A methionine in a surface loop is the landmark of this site on a bacterial DUF5329 domain-containing protein. Beside the loop lie helices bearing aromatic and charged side chains. The binder is a helical miniprotein of 82 residues.

Target sequence: MLMILSFHTSCFAGTTEEIASLLLFVEQSGCTFIRNGKHYDAPEARKHIAKKYNYFKDRIHTAEEFIHYSATKSTMSGQPYRVVCNGEGMTSSDWLLAELDKVRTTILEEDHETPDNNTDD

Starting binder: NSEEKERLLANFLGDPGNPFDTFEKYLKKKGAKPELIEAAKKMHEALEKARETGSLEEFRKLFNELSSDDVKELLKLAKEID

The two are predicted to dock like this:
């Protein structure tokens, strides 16, 4: 268990792992993705998001920036990307930000080892 | 139509979230002519000014100086990453 790695991980492996987790989440979602009024399945959505990721790569240093630049809206139409899962829709941005929070909670919990209050009642 | 193309290009080139230097790099990678890249840059700059002036006159003038083929090429390249 490596306390030094906890802050270094947040600078390097954390972002790369977070982005990989989000791309996998999109691919495995089984949801419908809507861009400019057209519907796409999850593999097509992952492919499109990855293409924008490569285009914006020099500007993307956090998972939030990845979502903002790659998965948020059409610049030409100004329309937010949307996702529909089980008949319920939301913006792609909100959907991915919620998953990012879940990913971060899981990853950071593995690094928590400082003694808490272990006094039992 | 030309009005729709004008609006789409203005949205793309004028979006603060899509910095022009990123698109300029993409245009160079795709082999766009230097004159087309310069025209796109001038249109971007005119759109930045329009946010302050409230007038699209300079942008529209630059857009109307482009050939139909140049407009189509810019939109095609913009759509590839939109």
């Amino acid at each position: 268990m490596l306390m030094i790695l906890s802050f270094h991980t947040s600078c390097f492996a954390g972002t790369t792992e977070e982005i990989a987790s989000l791309l996998l989440f999109v691919e495995q979602s089984g949801c419908t993705f809507i861009r400019n009024g057209k519907h796409y399945d999850a593999p097509e959505a992952r492919k499109h998001i990855a293409k924008k990721y490569n285009y914006f790569k020099d500007r993307i240093h956090t998972a939030e920036e990845f979502i903002h630049y790659s998965a948020t809206k059409s610049t030409m139409s100004g329309q937010p990307y949307r996702v529909v899962c089980n008949g319920e829709g939301m913006t792609s941005s909100d959907w991915l930000l919620a998953e990012l929070d879940k990913v971060r909670t899981t990853i950071l919990e593995e690094d928590h080892e400082t003694p808490d209050n272990n006094t039992d009642d | 139509n030309s009005e729709e193309k004008e609006r789409l290009l203005a949205n793309f080139l004028g979006d603060p979230g899509n910095p022009f230097d990123t698109f300029e790099k993409y245009l160079k990678k795709k082999g766009a002519k230097p004159e087309l890249i310069e025209a796109a840059k001038k249109m971007h700059e005119a759109l930045e000014k329009a946010r302050e002036t409230g007038s699209l006159e300079e942008f529209r003038k630059l857009f109307n100086e482009l050939s139909s083929d140049d407009v189509k090429e810019l939109l095609k390249l913009a759509k590839e990453i939109d």

Every structure and every effect on binding described here comes from computation, not from experiment.

In the starting model, the binder's first and fifth helices gather around that methionine, the target's Met76. The binder's second helix lies along target Tyr55, Phe56, Asp58 and Arg59, and its last residue, Asp82, hydrogen-bonds to the methionine's loop. Each round is compared with the reference, the best design so far.

## Round 1: F12Y and P19A

What happens when the binder takes F12Y in its first helix and P19A in the following loop? The pair is predicted to be tolerated, and the reference stays. Tyr12 rests against target Thr75 and Met76 as phenylalanine did, and Ala19 inherits the proline's contact with target Arg59. Binder Thr22 loses its hydrogen bond to that arginine. With packing preserved, the added hydroxyl and missing proline ring seem to matter little together.

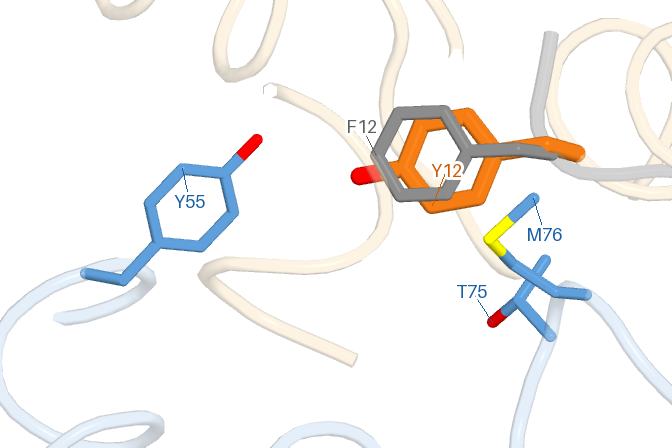
F12Y near target Tyr55, Thr75 and Met76, with the old side chain gray, the new one orange and target residues blue. The close-ups each come from a single predicted structure, whose polar contacts are dashed; the text counts only contacts that most of the models share.

## Round 2: D82I

How does the binder fare with D82I at its C-terminus? Predicted affinity decreases sharply, and the substitution is dropped. Asp82 lies against target Ser74 and Met76 and hydrogen-bonds to Ser74 and the backbone of Thr75 and Met76. The variant cannot be placed reliably on the target, plausibly because isoleucine's side chain has no oxygen to accept such bonds.

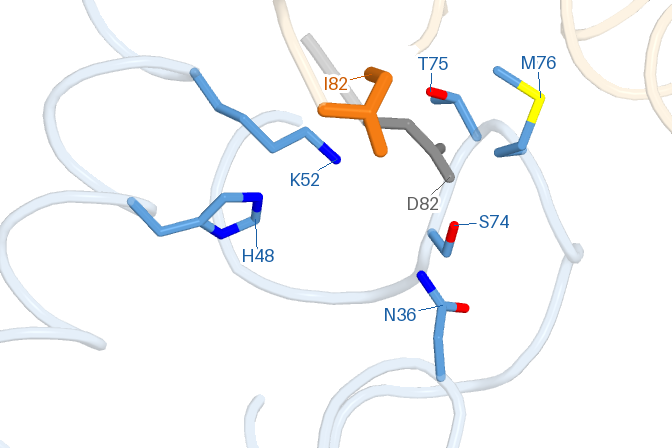
D82I with target Asn36, His48, Lys52, Ser74, Thr75 and Met76.

## Round 3: D15Q and I81W

What follows from D15Q in the binder's loop after helix 1, combined with I81W in helix 5? The combination is predicted to be severely damaging and is discarded. In the reference, Asp15 forms a salt bridge with target Lys73, and Ile81 sits against target Tyr55. No dependable binding mode emerges for the variant. Lost charge, added bulk or both could be responsible.

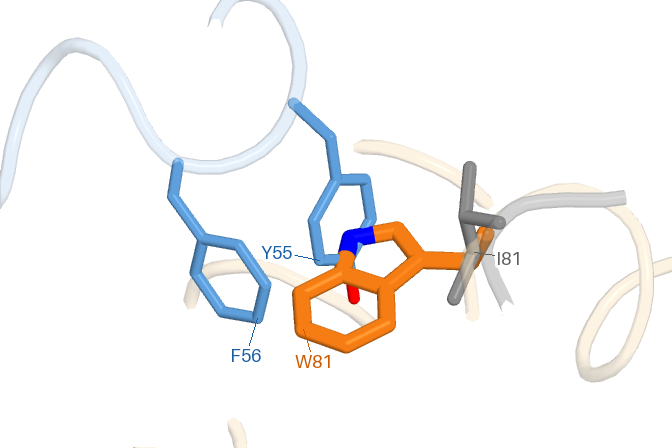
I81W laid onto the earlier design's pose, beside target Tyr55 and Phe56.

## Round 4: L13F

What does L13F do in the binder's first helix? Predicted affinity increases, and this design becomes the reference. Neither leucine nor phenylalanine makes lasting contact with the target, and binder Asp82 even gives up its hydrogen bond to the backbone of target Met76. The contacts do not explain the gain, though the larger ring may improve the binder's internal packing.

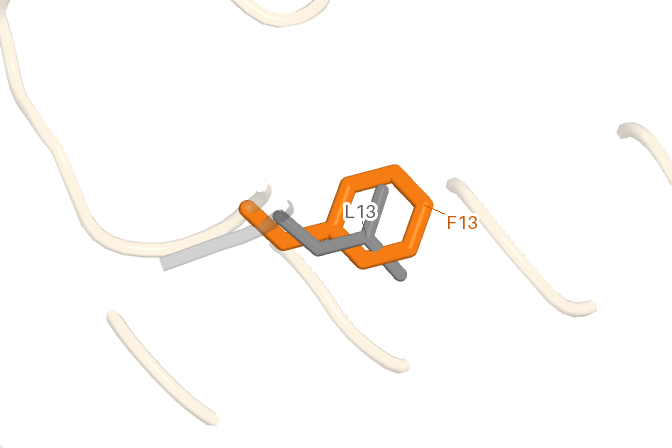
L13F, with no target residue near enough to draw.

## Round 5: V71F

And V71F, in the binder's fifth helix? It is predicted to be damaging, so valine stays. Neither side chain holds on to the target, yet the interface shifts. Binder Asp15 trades its salt bridge with target Lys73 for a hydrogen bond to Thr75, binder Asn18 moves from target Thr75 to Tyr55, and binder Glu80 loses its backbone hydrogen bond to target Lys51. The ring may disturb how the helices fit together.

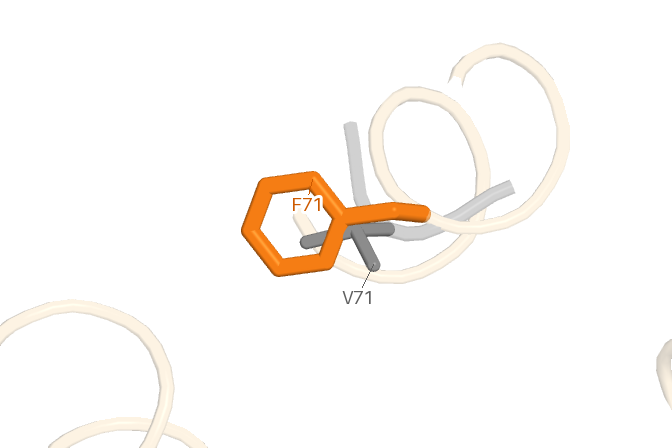
V71F with the old binder laid onto the new pose and no target residue within drawing range.

## Round 6: N11Q

What is the effect of lengthening an amide in the binder's first helix with N11Q? Predicted affinity decreases, and the reference is unchanged. Asn11 both touches target Met76 and hydrogen-bonds to its backbone. Gln11 keeps the touch but loses the bond, although binder Asp82 regains its own bond to that backbone. In these surroundings, the extra methylene probably carries the amide out of position.

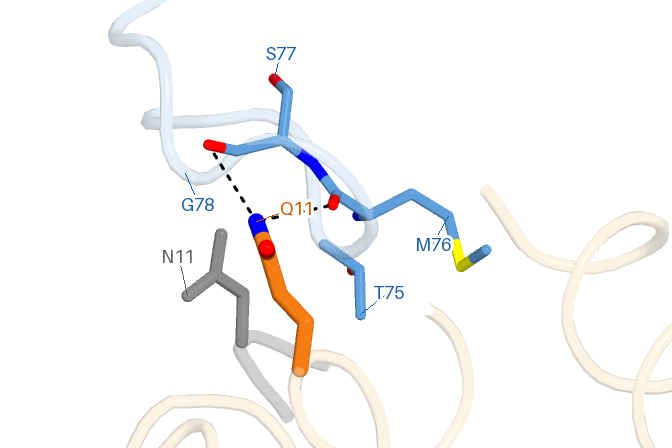
N11Q beside target Thr75, Met76, Ser77 and Gly78.

## Round 7: K79M and D82H

How do K79M in the binder's fifth helix and D82H at its end behave together? They are predicted to be highly damaging and are not kept. Met79 leans on target Met76 as lysine did. His82 finds a hydrogen bond to target Asn36 but lacks the aspartate's bonds to the target's Ser74 side chain, Thr75 backbone and His48. Losing the small acidic side chain is the likelier cause, given round 2, though the two substitutions are not separated.

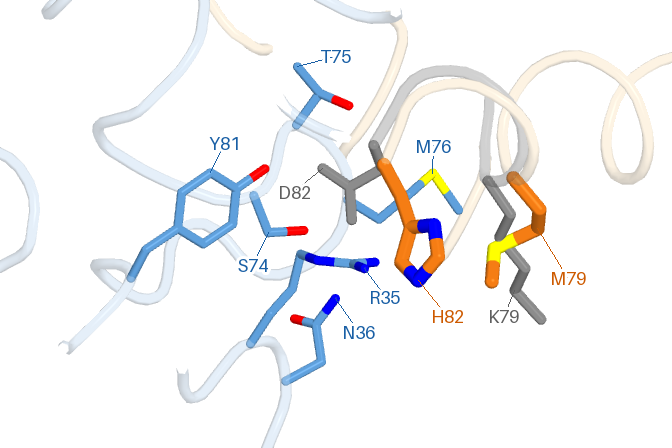
D82H and K79M with target Arg35, Asn36, Ser74, Thr75, Met76 and Tyr81.

## Round 8: I81W

What does I81W do by itself in the binder's fifth helix? Predicted affinity falls steeply, and isoleucine remains. Ile81 nestles against target Tyr55, whereas the tryptophan variant yields no trustworthy arrangement of the complex. The indole is probably too large for this spot. This substitution could account for round 3, leaving the effect of D15Q unknown.

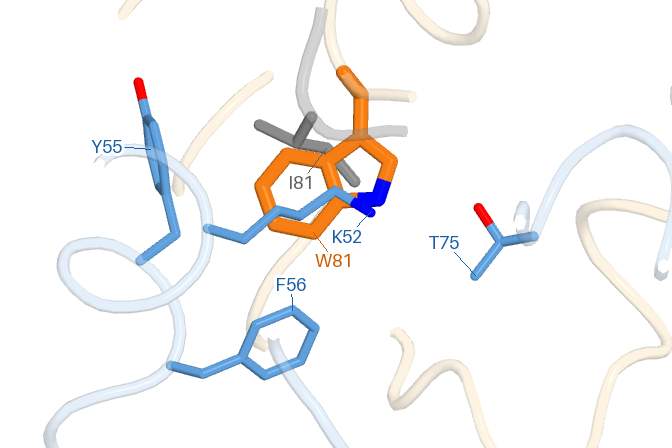
I81W among target Lys52, Tyr55, Phe56 and Thr75.

## Round 9: L8A and D21V

What comes of L8A in the binder's first helix together with D21V in its second? Predicted affinity is about the same, so the reference stands. Ala8 still reaches target Met76, but Val21 cannot keep the aspartate's salt bridge with target Arg59. The backbone of binder Gly17 hydrogen-bonds to that arginine instead, and binder Asn18 engages target Tyr55. These gains may offset the losses, which include the binder's links to target Lys73 and Lys51.

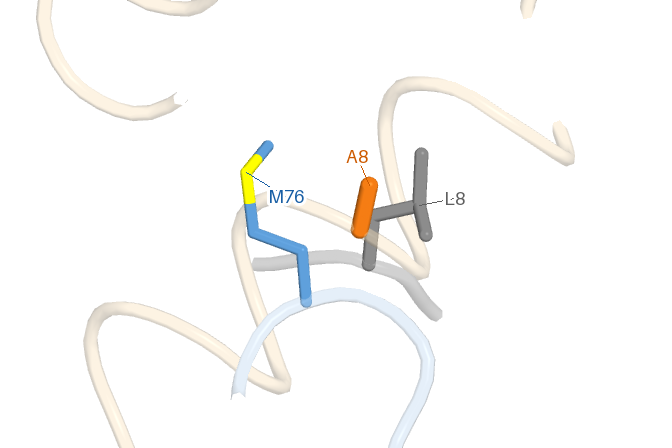
L8A next to target Met76.

## Round 10: P19D and Y26L

How does the binder respond to P19D in the loop before helix 2 and Y26L within that helix? Predicted affinity decreases greatly, and both are set aside. Pro19 touches target Arg59 and Tyr69, while Asp19 retains only the arginine. Leu26 loses the tyrosine's contact with target Tyr55. Binder Phe23 and Asp21 also release target Tyr55 and Arg59, respectively. Losing ring packing may loosen this whole stretch, but neither substitution can be singled out.

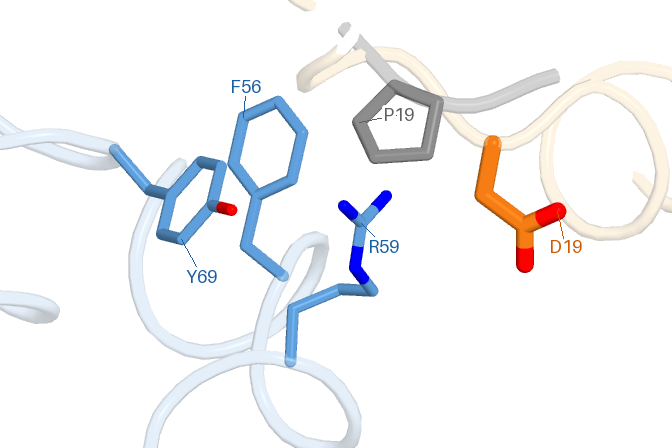
P19D with target Phe56, Arg59 and Tyr69.

## Round 11: F23L and E80Q

What about F23L in the binder's second helix with E80Q in its fifth? The pair is predicted to be very damaging and is left behind. The original residues hydrogen-bond through their backbones, Phe23 to target Tyr55 and Glu80 to target Lys51. Their replacements only graze those partners, and the salt bridges to target Lys73 and Arg59 disappear. A side chain can presumably matter by positioning its backbone, though which one does so here is unresolved.

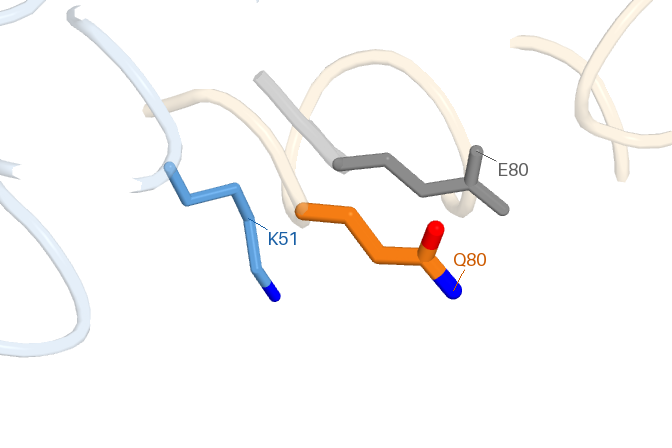
E80Q beside target Lys51.

## Round 12: F12Y and N18K

What results when F12Y in the binder's first helix is paired with N18K in the next loop? Predicted affinity drops a long way, and the reference is retained. Tyr12 adds target Thr75 to the phenylalanine's contact with Met76. Lys18 keeps the asparagine's contact with target Thr75 and reaches Phe56, but brings a positive charge close to target Lys52. Since F12Y belonged to a tolerated pair in round 1, that repulsion is the stronger suspect.

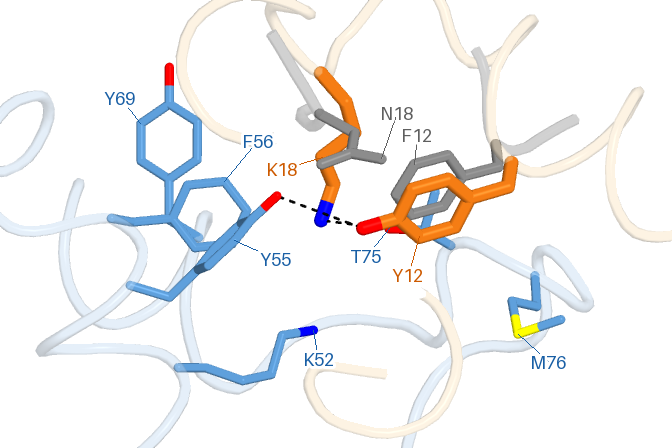
N18K and F12Y with target Lys52, Tyr55, Phe56, Tyr69, Thr75 and Met76.

## Round 13: G17D

What changes when G17D adds a side chain to the same binder loop? The substitution is predicted to be tolerated, without displacing the reference. Gly17 merely brushes the target, whereas Asp17 hydrogen-bonds to target His68 and lies against His68 and Tyr69. The new contacts bring no clear benefit, perhaps because stripping water from a carboxylate costs as much as they return.

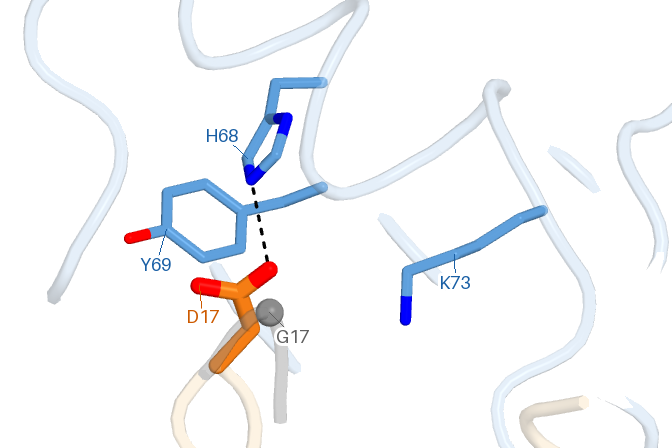
G17D near target His68, Tyr69 and Lys73.

## Round 14: K25M

How does K25M play out in the binder's second helix? Predicted affinity holds roughly steady, and the reference keeps its lysine. Lys25 can form a salt bridge with target Asp58, which the uncharged methionine scarcely meets. Elsewhere, binder Phe12 gains a backbone hydrogen bond with target Thr75. The charge pair seems to contribute little, as is common for salt bridges exposed to water.

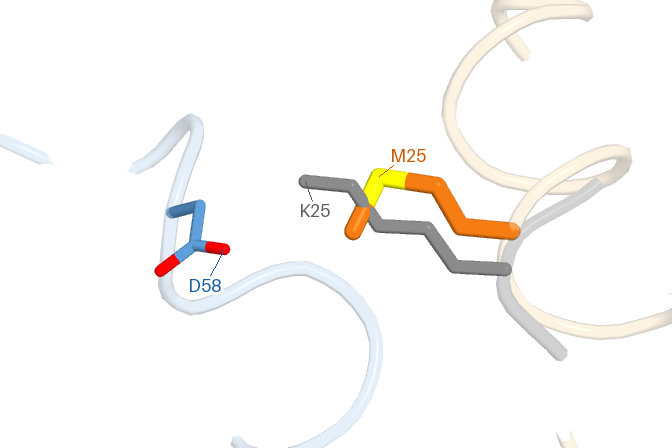
K25M beside target Asp58.

## Round 15: N18V

What is the consequence of N18V in the binder's loop between helices 1 and 2? It is predicted to be severely damaging, so asparagine stays. Asn18 rests against target Thr75, but with valine the binder's placement becomes uncertain. Branched, nonpolar valine may not support the loop's shape or hydrogen bonding. Together with round 12, this suggests a preference for a compact, neutral, polar residue.

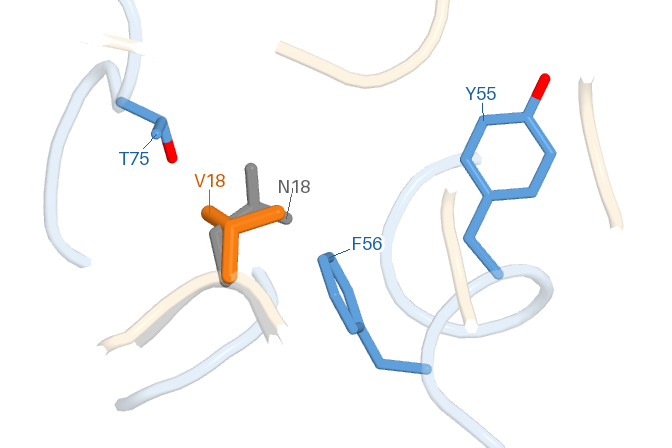
N18V with target Tyr55, Phe56 and Thr75.

## Round 16: D15V

How does D15V, earlier in that binder loop, compare? Predicted affinity decreases, and the substitution is not carried forward. Asp15 pairs with target Lys73 and touches Thr75, while valine hardly reaches either. Binder Asn11 also loses its hold on target Met76, and added hydrogen bonds from binder Asp82 apparently fail to compensate. The aspartate may help seat the neighbouring helix as well as supply a charge.

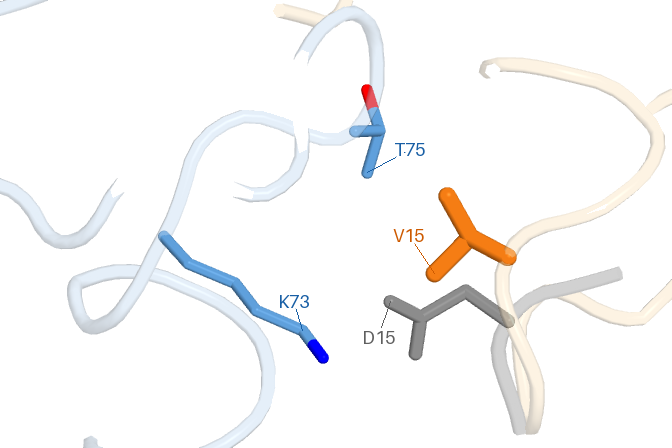
D15V near target Lys73 and Thr75.

## Round 17: I81L

What does exchanging isomers with I81L do in the binder's fifth helix? Predicted affinity decreases sharply, leaving the reference in place. Leucine still meets target Tyr55, but binder Asp82 next door loses its backbone hydrogen bond to target His48. Binder Asn11 and Asp21 also lose contacts with target Met76 and Arg59, respectively. With tryptophan unfavorable too, the position seems to need isoleucine's particular shape.

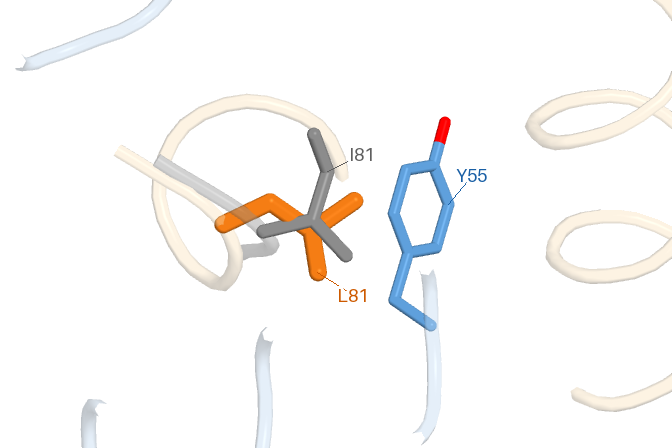
I81L against target Tyr55.

## Round 18: L8V and N11Q

What happens when L8V and N11Q enter the binder's first helix together? The pair is predicted to be advantageous and becomes the reference. Val8 preserves leucine's contact with target Met76. Gln11 again lacks the asparagine's hydrogen bond, but now spreads across target Met76, Ser77 and Gly78. Binder Phe12 shifts from target Met76 to Thr75, and binder Asp82 gains a salt bridge with target Lys52 and a hydrogen bond to Thr75.

N11Q alone was predicted to be damaging, so the smaller valine a helical turn away may let glutamine settle differently. L8V is untested alone, and the credit belongs to the pair.

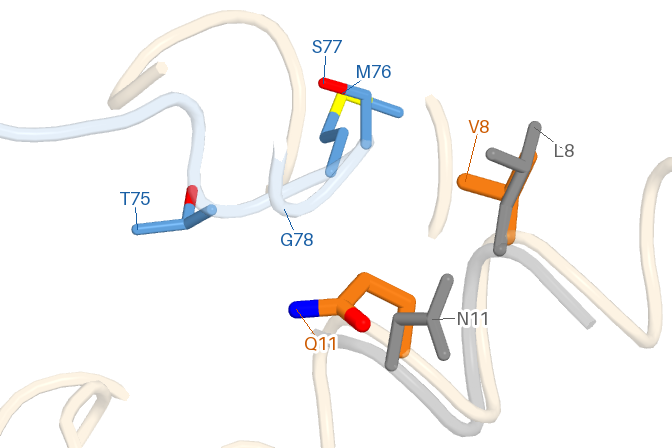
N11Q and L8V along target Thr75, Met76, Ser77 and Gly78.

## Round 19: V8I and K25L

What do V8I in the binder's first helix and K25L in its second amount to? They are predicted to be tolerated, and the reference does not change. Ile8 touches target Met76 as valine does. Lys25 is by now only marginally in contact with target Asp58, and leucine makes no lasting contact, so there is probably little to lose.

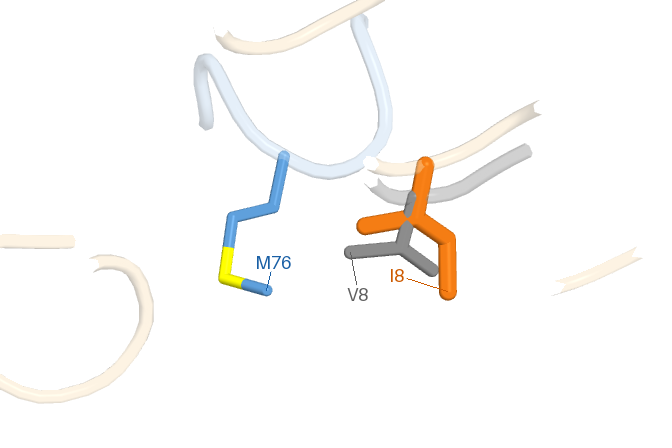
V8I next to target Met76.

## What this target wants

The best design is the one from round 18, carrying L8V, N11Q and L13F. Its modelled interface is confident, and its predicted affinity is far above that of the start.

Final binder: NSEEKERVLAQFFGDPGNPFDTFEKYLKKKGAKPELIEAAKKMHEALEKARETGSLEEFRKLFNELSSDDVKELLKLAKEID

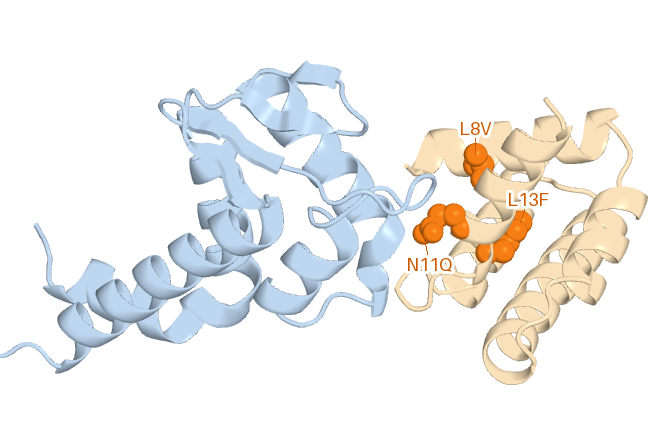
The final complex, with the target pale blue, the binder pale orange and side chains that differ from the start as orange spheres.

The predictions favor enclosing target Met76 and its loop with binder positions 8, 11, 12, 78, 79 and 82. Valine or isoleucine at 8 suits glutamine at 11, and position 12 accepts phenylalanine or tyrosine. Behind the interface, phenylalanine is preferred to leucine at 13, and valine to phenylalanine at 71.

They also favor Asp82, a small acidic residue that hydrogen-bonds to target Ser74 and Thr75 and pairs with Lys52. Target Tyr55 is best met by binder Ile81, with Thr22, Phe23 and Tyr26 alongside, although Thr22 is never varied and the latter two change only in pairs. The binder's loop does best keeping Asp15 opposite target Lys73 and Asn18 against Thr75. Positions 17, 21 and 25 appear more forgiving.

The predictions argue against losing the acidic side chain at 82, placing leucine or tryptophan at 81, putting valine at 15 or 18, and, less certainly, bringing positive charge near target Lys52.